The target is the PilZ domain-containing protein from Acidobacteriota, possibly one domain of a longer chain, and the binder is a nanobody, with residues numbered sequentially along each chain.

Target sequence: MLVGNVILMGDRTSNDDSRGMSVRDRRFCIRYPFASDAVVLDLETGSRTEGVTSDLSMGGIFVCTSKPLPSNTRVRITLTRKDQKLDGLGMVRIVKPRIGMGIEFLDLEQPHYGVLRRWIEQLGKSR

Starting nanobody: QVQLQESGGGLVQAGGSLRLSCAASGSTISDMILGWYRQAPGKQRELVAHSLSKNFTYYADSVKGRFTISRDNAKNTVYLQMNSLKPEDTAVYYCNAINEDGPEIGDMYWGQGTQVTVSS

Co-folded model of the target and the binder:
């Protein structure tokens, strides 16, 4: 499964301020194995999809599900792991039919930026 | 059942302001995901703004900095304050609500729309 190689969900991202002299896709290159429960709400249809995650980065997450949403769908995503919860706005960027979908984080509810950063820091320390 | 009714549309000169209202009935909006969409003639309906919660909002790039979505839970109403209006903002504006009370499928509701026309 190519879950950890989503390459920042948007490939050659547009939100990178680096120019030729540095890496353009600096915002979220590293993927970490990560399992949480995920609820994904399609903001265009009201449909819900549930799954478990397999990877996490600062820029996105892969949600394993047999019923992924279409690419470029705006979603509300809720991740629950242990006693922690992360709510955010995302966009489906990568669709693997019957396997899952890669979701780019567009924004997070303010308290949950800290949760994401802490998860990433802990995962980076554990290798 | 949730019903949504928009108001506040009309004709305004470029550079002007309008405030759209969307009154909800049948349920409270406090736990709903709310939004404004618009559809110009010959175009597909497009997102203008989401209010995912009281303090969690999102705007289309074309309106960021000019439009503000807000809610008044006591009046069960969502608003769209539109400033610095441009002719390109001319469209029918629809409010939208998603009720997440359900184990499998959320309910999604639309208003009937209000016309906004911005003249040069």

Everything below about structure and binding is computed by a prediction model, not measured, and real binding may differ.

The first step is Y58I, in CDR2. In the parent, here the starting nanobody, the binder's Tyr58 lies against Leu89 and Leu106, two strand residues of the target. The variant is predicted to bind far worse, and the model can no longer place it with confidence, so there are no new contacts to read. Isoleucine is still hydrophobic, but it has no aromatic ring to spread across the two leucines, which is a likely reason for the drop. The parent stays.

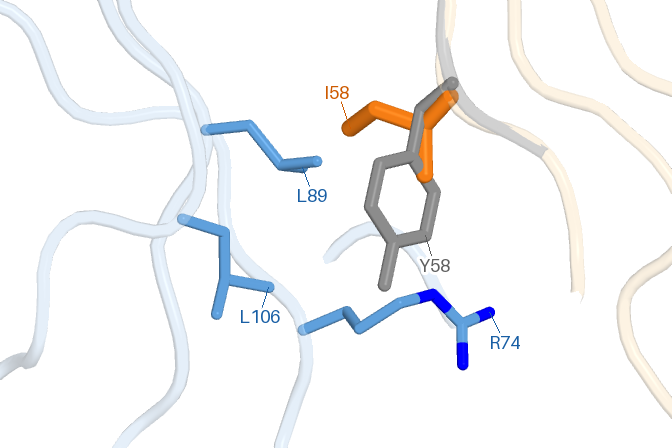
Y58I laid onto the parent's pose, with the old side chain gray, the new one orange and the target's Arg74, Leu89 and Leu106 blue. The close-ups each come from a single predicted structure, whose polar contacts are dashed; only those that persist from model to model count as bonds in the text.

Next come four replacements at once: L52Y/F56N/I98K/E104D. In the parent, Leu52 touches the target's Leu43 and Leu89. Phe56 covers Gly88, Asp107, Leu108 and Glu109, Ile98 in CDR3 rests on Leu43, and Glu104 only grazes Arg48. This combination is a far poorer predicted binder, again without a reliable placement. Two of the changes put polar or charged groups where the parent has greasy side chains, a plausible cause, but the step can't say which replacement does the damage. The parent is unchanged.

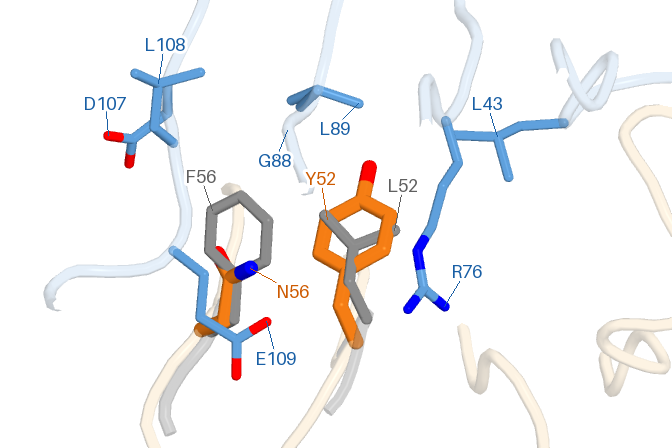
L52Y and F56N laid onto the parent's pose, near the target's Leu43, Arg76, Gly88, Leu89, Asp107, Leu108 and Glu109.

I33V/S53D pairs a CDR1 change with a CDR2 change. Ile33 sits on the target's Leu43 and Arg76, while Ser53 hydrogen-bonds to Glu109. Predicted binding is far worse, and the model offers no trustworthy pose. Aspartate brings a negative charge to a spot beside the target's acidic Glu109, so repulsion may contribute. Valine is only slightly smaller than isoleucine, but its share of the loss can't be separated. The parent carries on.

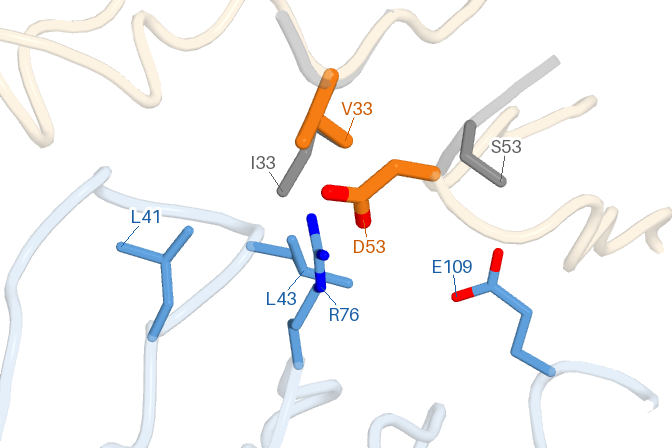
I33V and S53D laid onto the parent's pose, with the target's Leu41, Leu43, Arg76 and Glu109.

The following step, I105E/M108R, changes two CDR3 residues. Ile105 makes only marginal contact with the target's Gly46, whereas Met108 lies over Glu44 and Thr45 in a loop. The double variant is predicted to bind far worse, with no dependable contacts to report. Arginine could in principle pair with Glu44, so charge at 108 doesn't explain the result in any obvious way, and the two changes can't be told apart. The parent is kept.

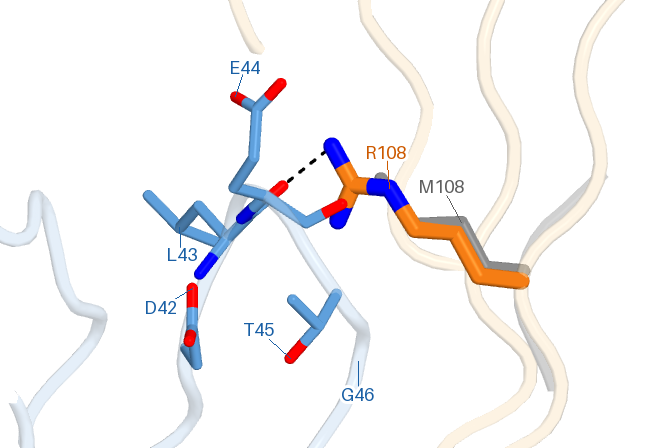
M108R beside the target's Asp42, Leu43, Glu44, Thr45 and Gly46.

F56W swaps one aromatic residue for a larger one in CDR2. The parent's Phe56 covers the target's Gly88, Asp107, Leu108 and Glu109. With tryptophan there, the nanobody is a far better predicted binder. Trp56 keeps those neighbors, reaches Arg76, Asp87 and Leu89 as well, and hydrogen-bonds to Asp107. Elsewhere, Tyr58 now touches Asp107 and Met108 touches Gly46. The likely reason is size plus polarity: a broader ring system that can also form a hydrogen bond. This variant becomes the parent.

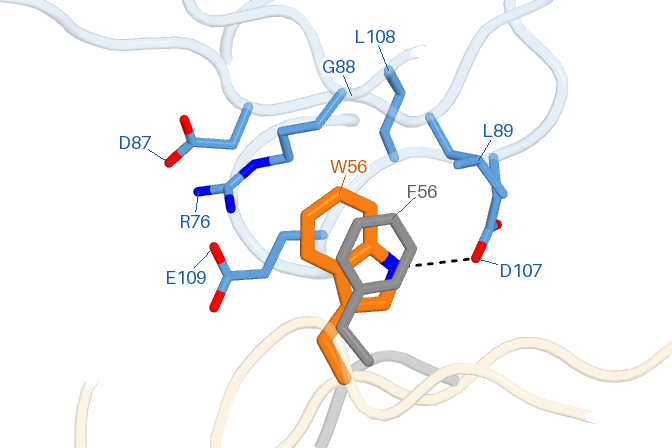
F56W among the target's Arg76, Asp87, Gly88, Leu89, Asp107, Leu108 and Glu109.

I105Q/G106A returns to CDR3. In the new parent, Ile105 rests on the target's Ser47, and Gly106 has no lasting contact. The pair is predicted to bind better, a plain gain rather than a large one. Gln105 now hydrogen-bonds to the backbone of Thr45 and touches Gly46. Ala106 also touches Gly46, and the two residues' backbones hydrogen-bond. Some contacts disappear in exchange, among them Tyr37's hydrogen bond to the backbone of Leu43. A polar side chain at 105 probably suits the exposed backbone there, though the gain belongs to the pair. Both replacements are carried forward.

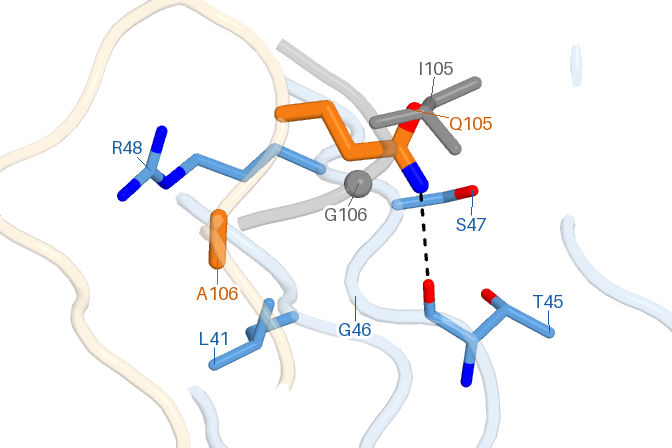
I105Q and G106A near the target's Leu41, Thr45, Gly46, Ser47 and Arg48.

S53E/W56L works on two CDR2 neighbors. The parent's Ser53 hydrogen-bonds to the target's Glu109. Trp56 covers Arg76, Asp87, Gly88, Leu108 and Glu109, with a hydrogen bond to Asp107. The result is a far poorer predicted binder whose placement is uncertain. Leucine gives up the broad ring and its hydrogen bond, and glutamate adds negative charge near Glu109. Either could hurt, and nothing here divides the blame. The parent remains.

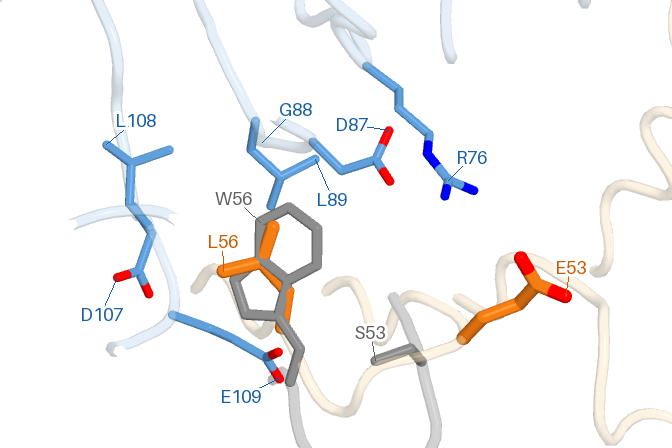
S53E and W56L with the target's Arg76, Asp87, Gly88, Leu89, Asp107, Leu108 and Glu109.

I33L/H50N/S53K/E100R spans all three CDRs. Ile33 lies on the target's Leu43 and Arg76, and His50 touches Leu43 and Arg74 while hydrogen-bonding to the latter. Ser53 hydrogen-bonds to Glu109. Glu100 rests on Leu41, forms a salt bridge with Arg76, and its backbone hydrogen-bonds to Arg48. Together, the four changes are predicted to bind far worse, and the pose is lost. Arginine at 100 would place positive charge near two target arginines, a reasonable suspect, but the other three changes remain possible contributors. The parent holds.

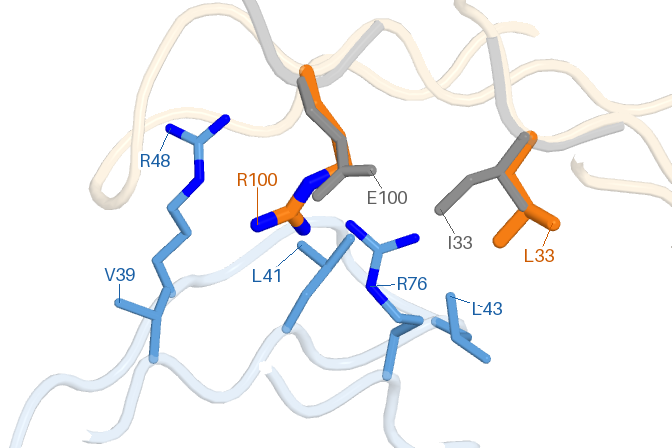
I33L and E100R laid onto the parent's pose, with the target's Val39, Leu41, Leu43, Arg48 and Arg76.

In Y58M/A106W, the parent's Tyr58 touches the target's Leu89, Leu106 and Asp107, and Ala106 sits close against Gly46 with a backbone-to-backbone hydrogen bond. Predicted binding falls far below the parent's, with no pose to rely on. Methionine loses the aromatic ring, and tryptophan is very bulky for a place where alanine already makes close contact. Both are plausible problems, but they are tested only together. Neither is kept.

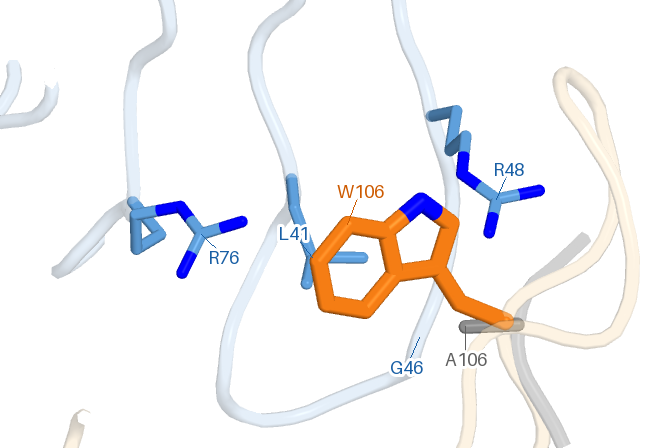
A106W laid onto the parent's pose, near the target's Leu41, Gly46, Arg48 and Arg76.

E100D shortens an acidic side chain in CDR3. The parent's Glu100 touches the target's Leu41, pairs with Arg76, and hydrogen-bonds through its backbone to Arg48. The replacement makes almost no difference to predicted binding. Asp100 still touches Leu41 but forms its salt bridge with Arg48 instead, and Tyr37 regains a hydrogen bond to the backbone of Leu43. One arginine partner seems to stand in for the other, with the negative charge preserved. With no clear gain, the parent keeps Glu100.

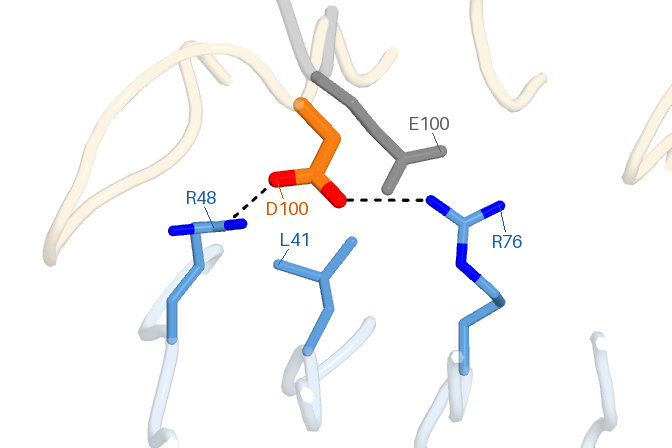
E100D beside the target's Leu41, Arg48 and Arg76.

Y58F removes only the hydroxyl group from Tyr58, which touches the target's Leu89, Leu106 and Asp107. The variant is predicted to bind about as well as the parent. Phe58 touches the same three residues, which suggests that the ring matters here and the hydroxyl adds little. Tyr58 stays in the parent.

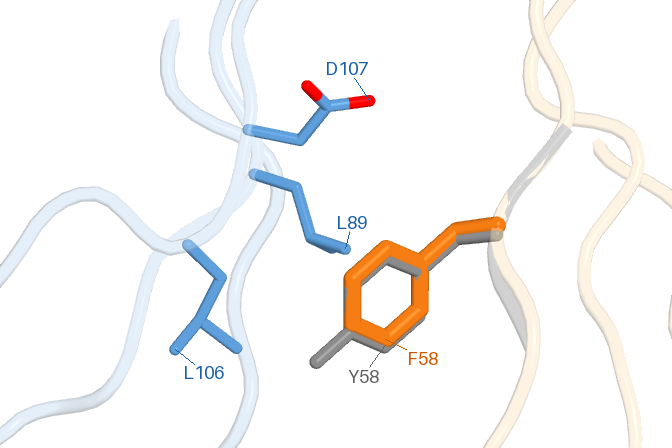
Y58F with the target's Leu89, Leu106 and Asp107.

D31N/S53K/E100D/P103E combines four changes. Asp31 has no lasting contact with the target, and Ser53 hydrogen-bonds to Glu109. Glu100 has the contacts described above, and Pro103 hydrogen-bonds through its backbone to Arg48. The combination is a better predicted binder, by a clear margin. Lys53 forms salt bridges with Asp87 and Glu109, despite lying near the like-charged Arg76 and Lys85. Asp100 pairs with Arg48, Asn31 remains out of contact, and Glu103 hardly meets Arg48. The lysine's new acidic partners are the most visible candidate for the gain, but the step doesn't isolate them. All four replacements enter the parent.

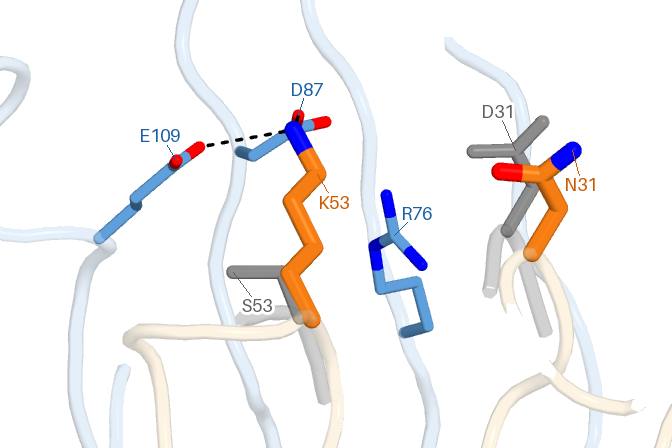
D31N and S53K near the target's Arg76, Asp87 and Glu109.

Y58L tries another hydrophobic side chain where the parent's Tyr58 touches the target's Leu89, Leu106 and Asp107. It is predicted to bind worse. Leu58 keeps only Leu89, and the neighboring Trp56 loses its contact with Arg76. The smaller, non-aromatic side chain probably covers too little of this surface. The parent is retained.

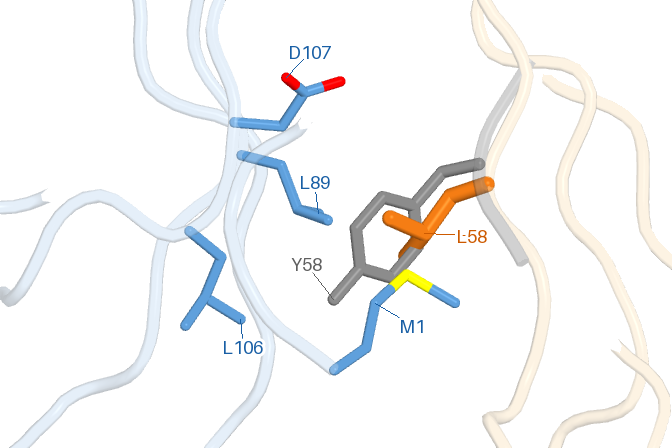
Y58L with the target's Met1, Leu89, Leu106 and Asp107.

K53S/M108Q reverses one earlier change and adds a new one. The parent's Lys53 pairs with the target's Asp87 and Glu109, and Met108 covers Glu44 and Thr45. This variant is a poorer predicted binder. Ser53 is back to a hydrogen bond with Glu109, Gln108 hydrogen-bonds to the backbone of Glu44, and His50 no longer touches Arg74. Losing the lysine's charge pairing may matter, as may losing methionine's greasy contact; the step can't rank them. The parent stands.

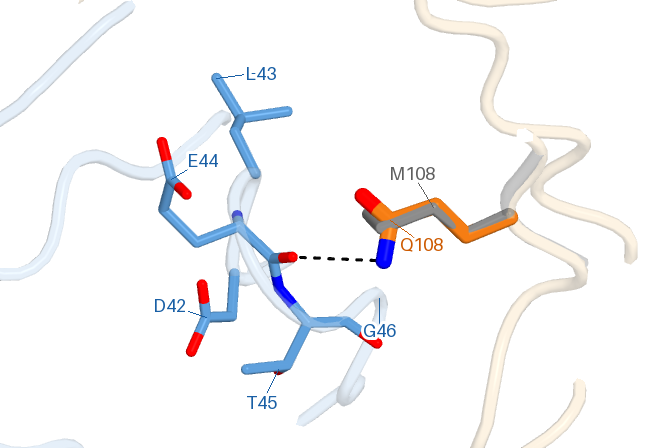
M108Q beside the target's Asp42, Leu43, Glu44, Thr45 and Gly46.

I98L exchanges two hydrophobic residues of equal size in CDR3, where the parent's Ile98 rests on the target's Leu43. Predicted binding is essentially level. Leu98 touches Leu41 as well as Leu43, but the extra contact brings no visible benefit. The parent keeps Ile98.

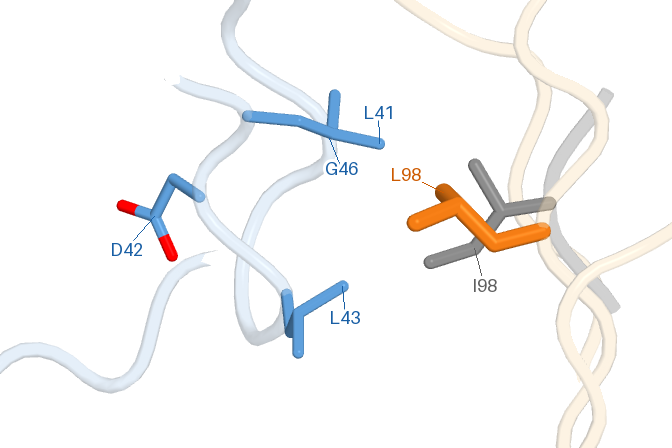
I98L near the target's Leu41, Asp42, Leu43 and Gly46.

The best design overall is therefore the one from the D31N/S53K/E100D/P103E step, which also carries F56W and I105Q/G106A. It is predicted to bind far better than the starting nanobody.

Final nanobody: QVQLQESGGGLVQAGGSLRLSCAASGSTISNMILGWYRQAPGKQRELVAHSLKKNWTYYADSVKGRFTISRDNAKNTVYLQMNSLKPEDTAVYYCNAINDDGEEQADMYWGQGTQVTVSS

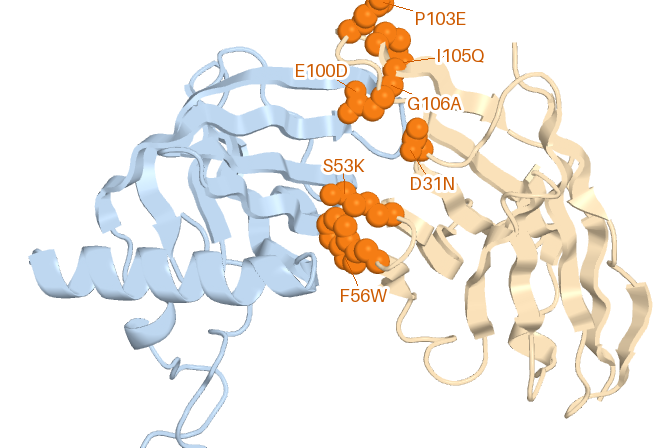
The whole final complex, with the target pale blue, the binder pale orange, and the side chains that differ from the start shown as orange spheres.

For this target, the predictions favor a CDR2 built around two aromatic residues. Position 56 wants tryptophan, which clearly beats phenylalanine over the surface from Arg76 to Glu109; leucine and asparagine appear only in failed combinations. Position 58 wants a ring, tyrosine or phenylalanine, against Leu89 and Leu106; isoleucine and leucine both do worse alone. At 53, lysine looks favorable beside Asp87 and Glu109, though it was never tested alone and also appears in one failed combination. Acidic residues there are best avoided, with the same caution.

In CDR3, position 100 accepts either acid, facing Arg48 and Arg76, while arginine is a doubtful choice. Position 98 takes isoleucine or leucine against Leu43, and lysine is suspect. Near Gly46, glutamine at 105 with a small alanine at 106 works as a pair, and bulk at 106 looks risky. Methionine at 108 remains the safer choice over Glu44 and Thr45, since both alternatives came in losing pairs. Ile33, Leu52 and His50 also line the interface, but they were changed only in failed combinations, so keeping them is prudence rather than a proven need.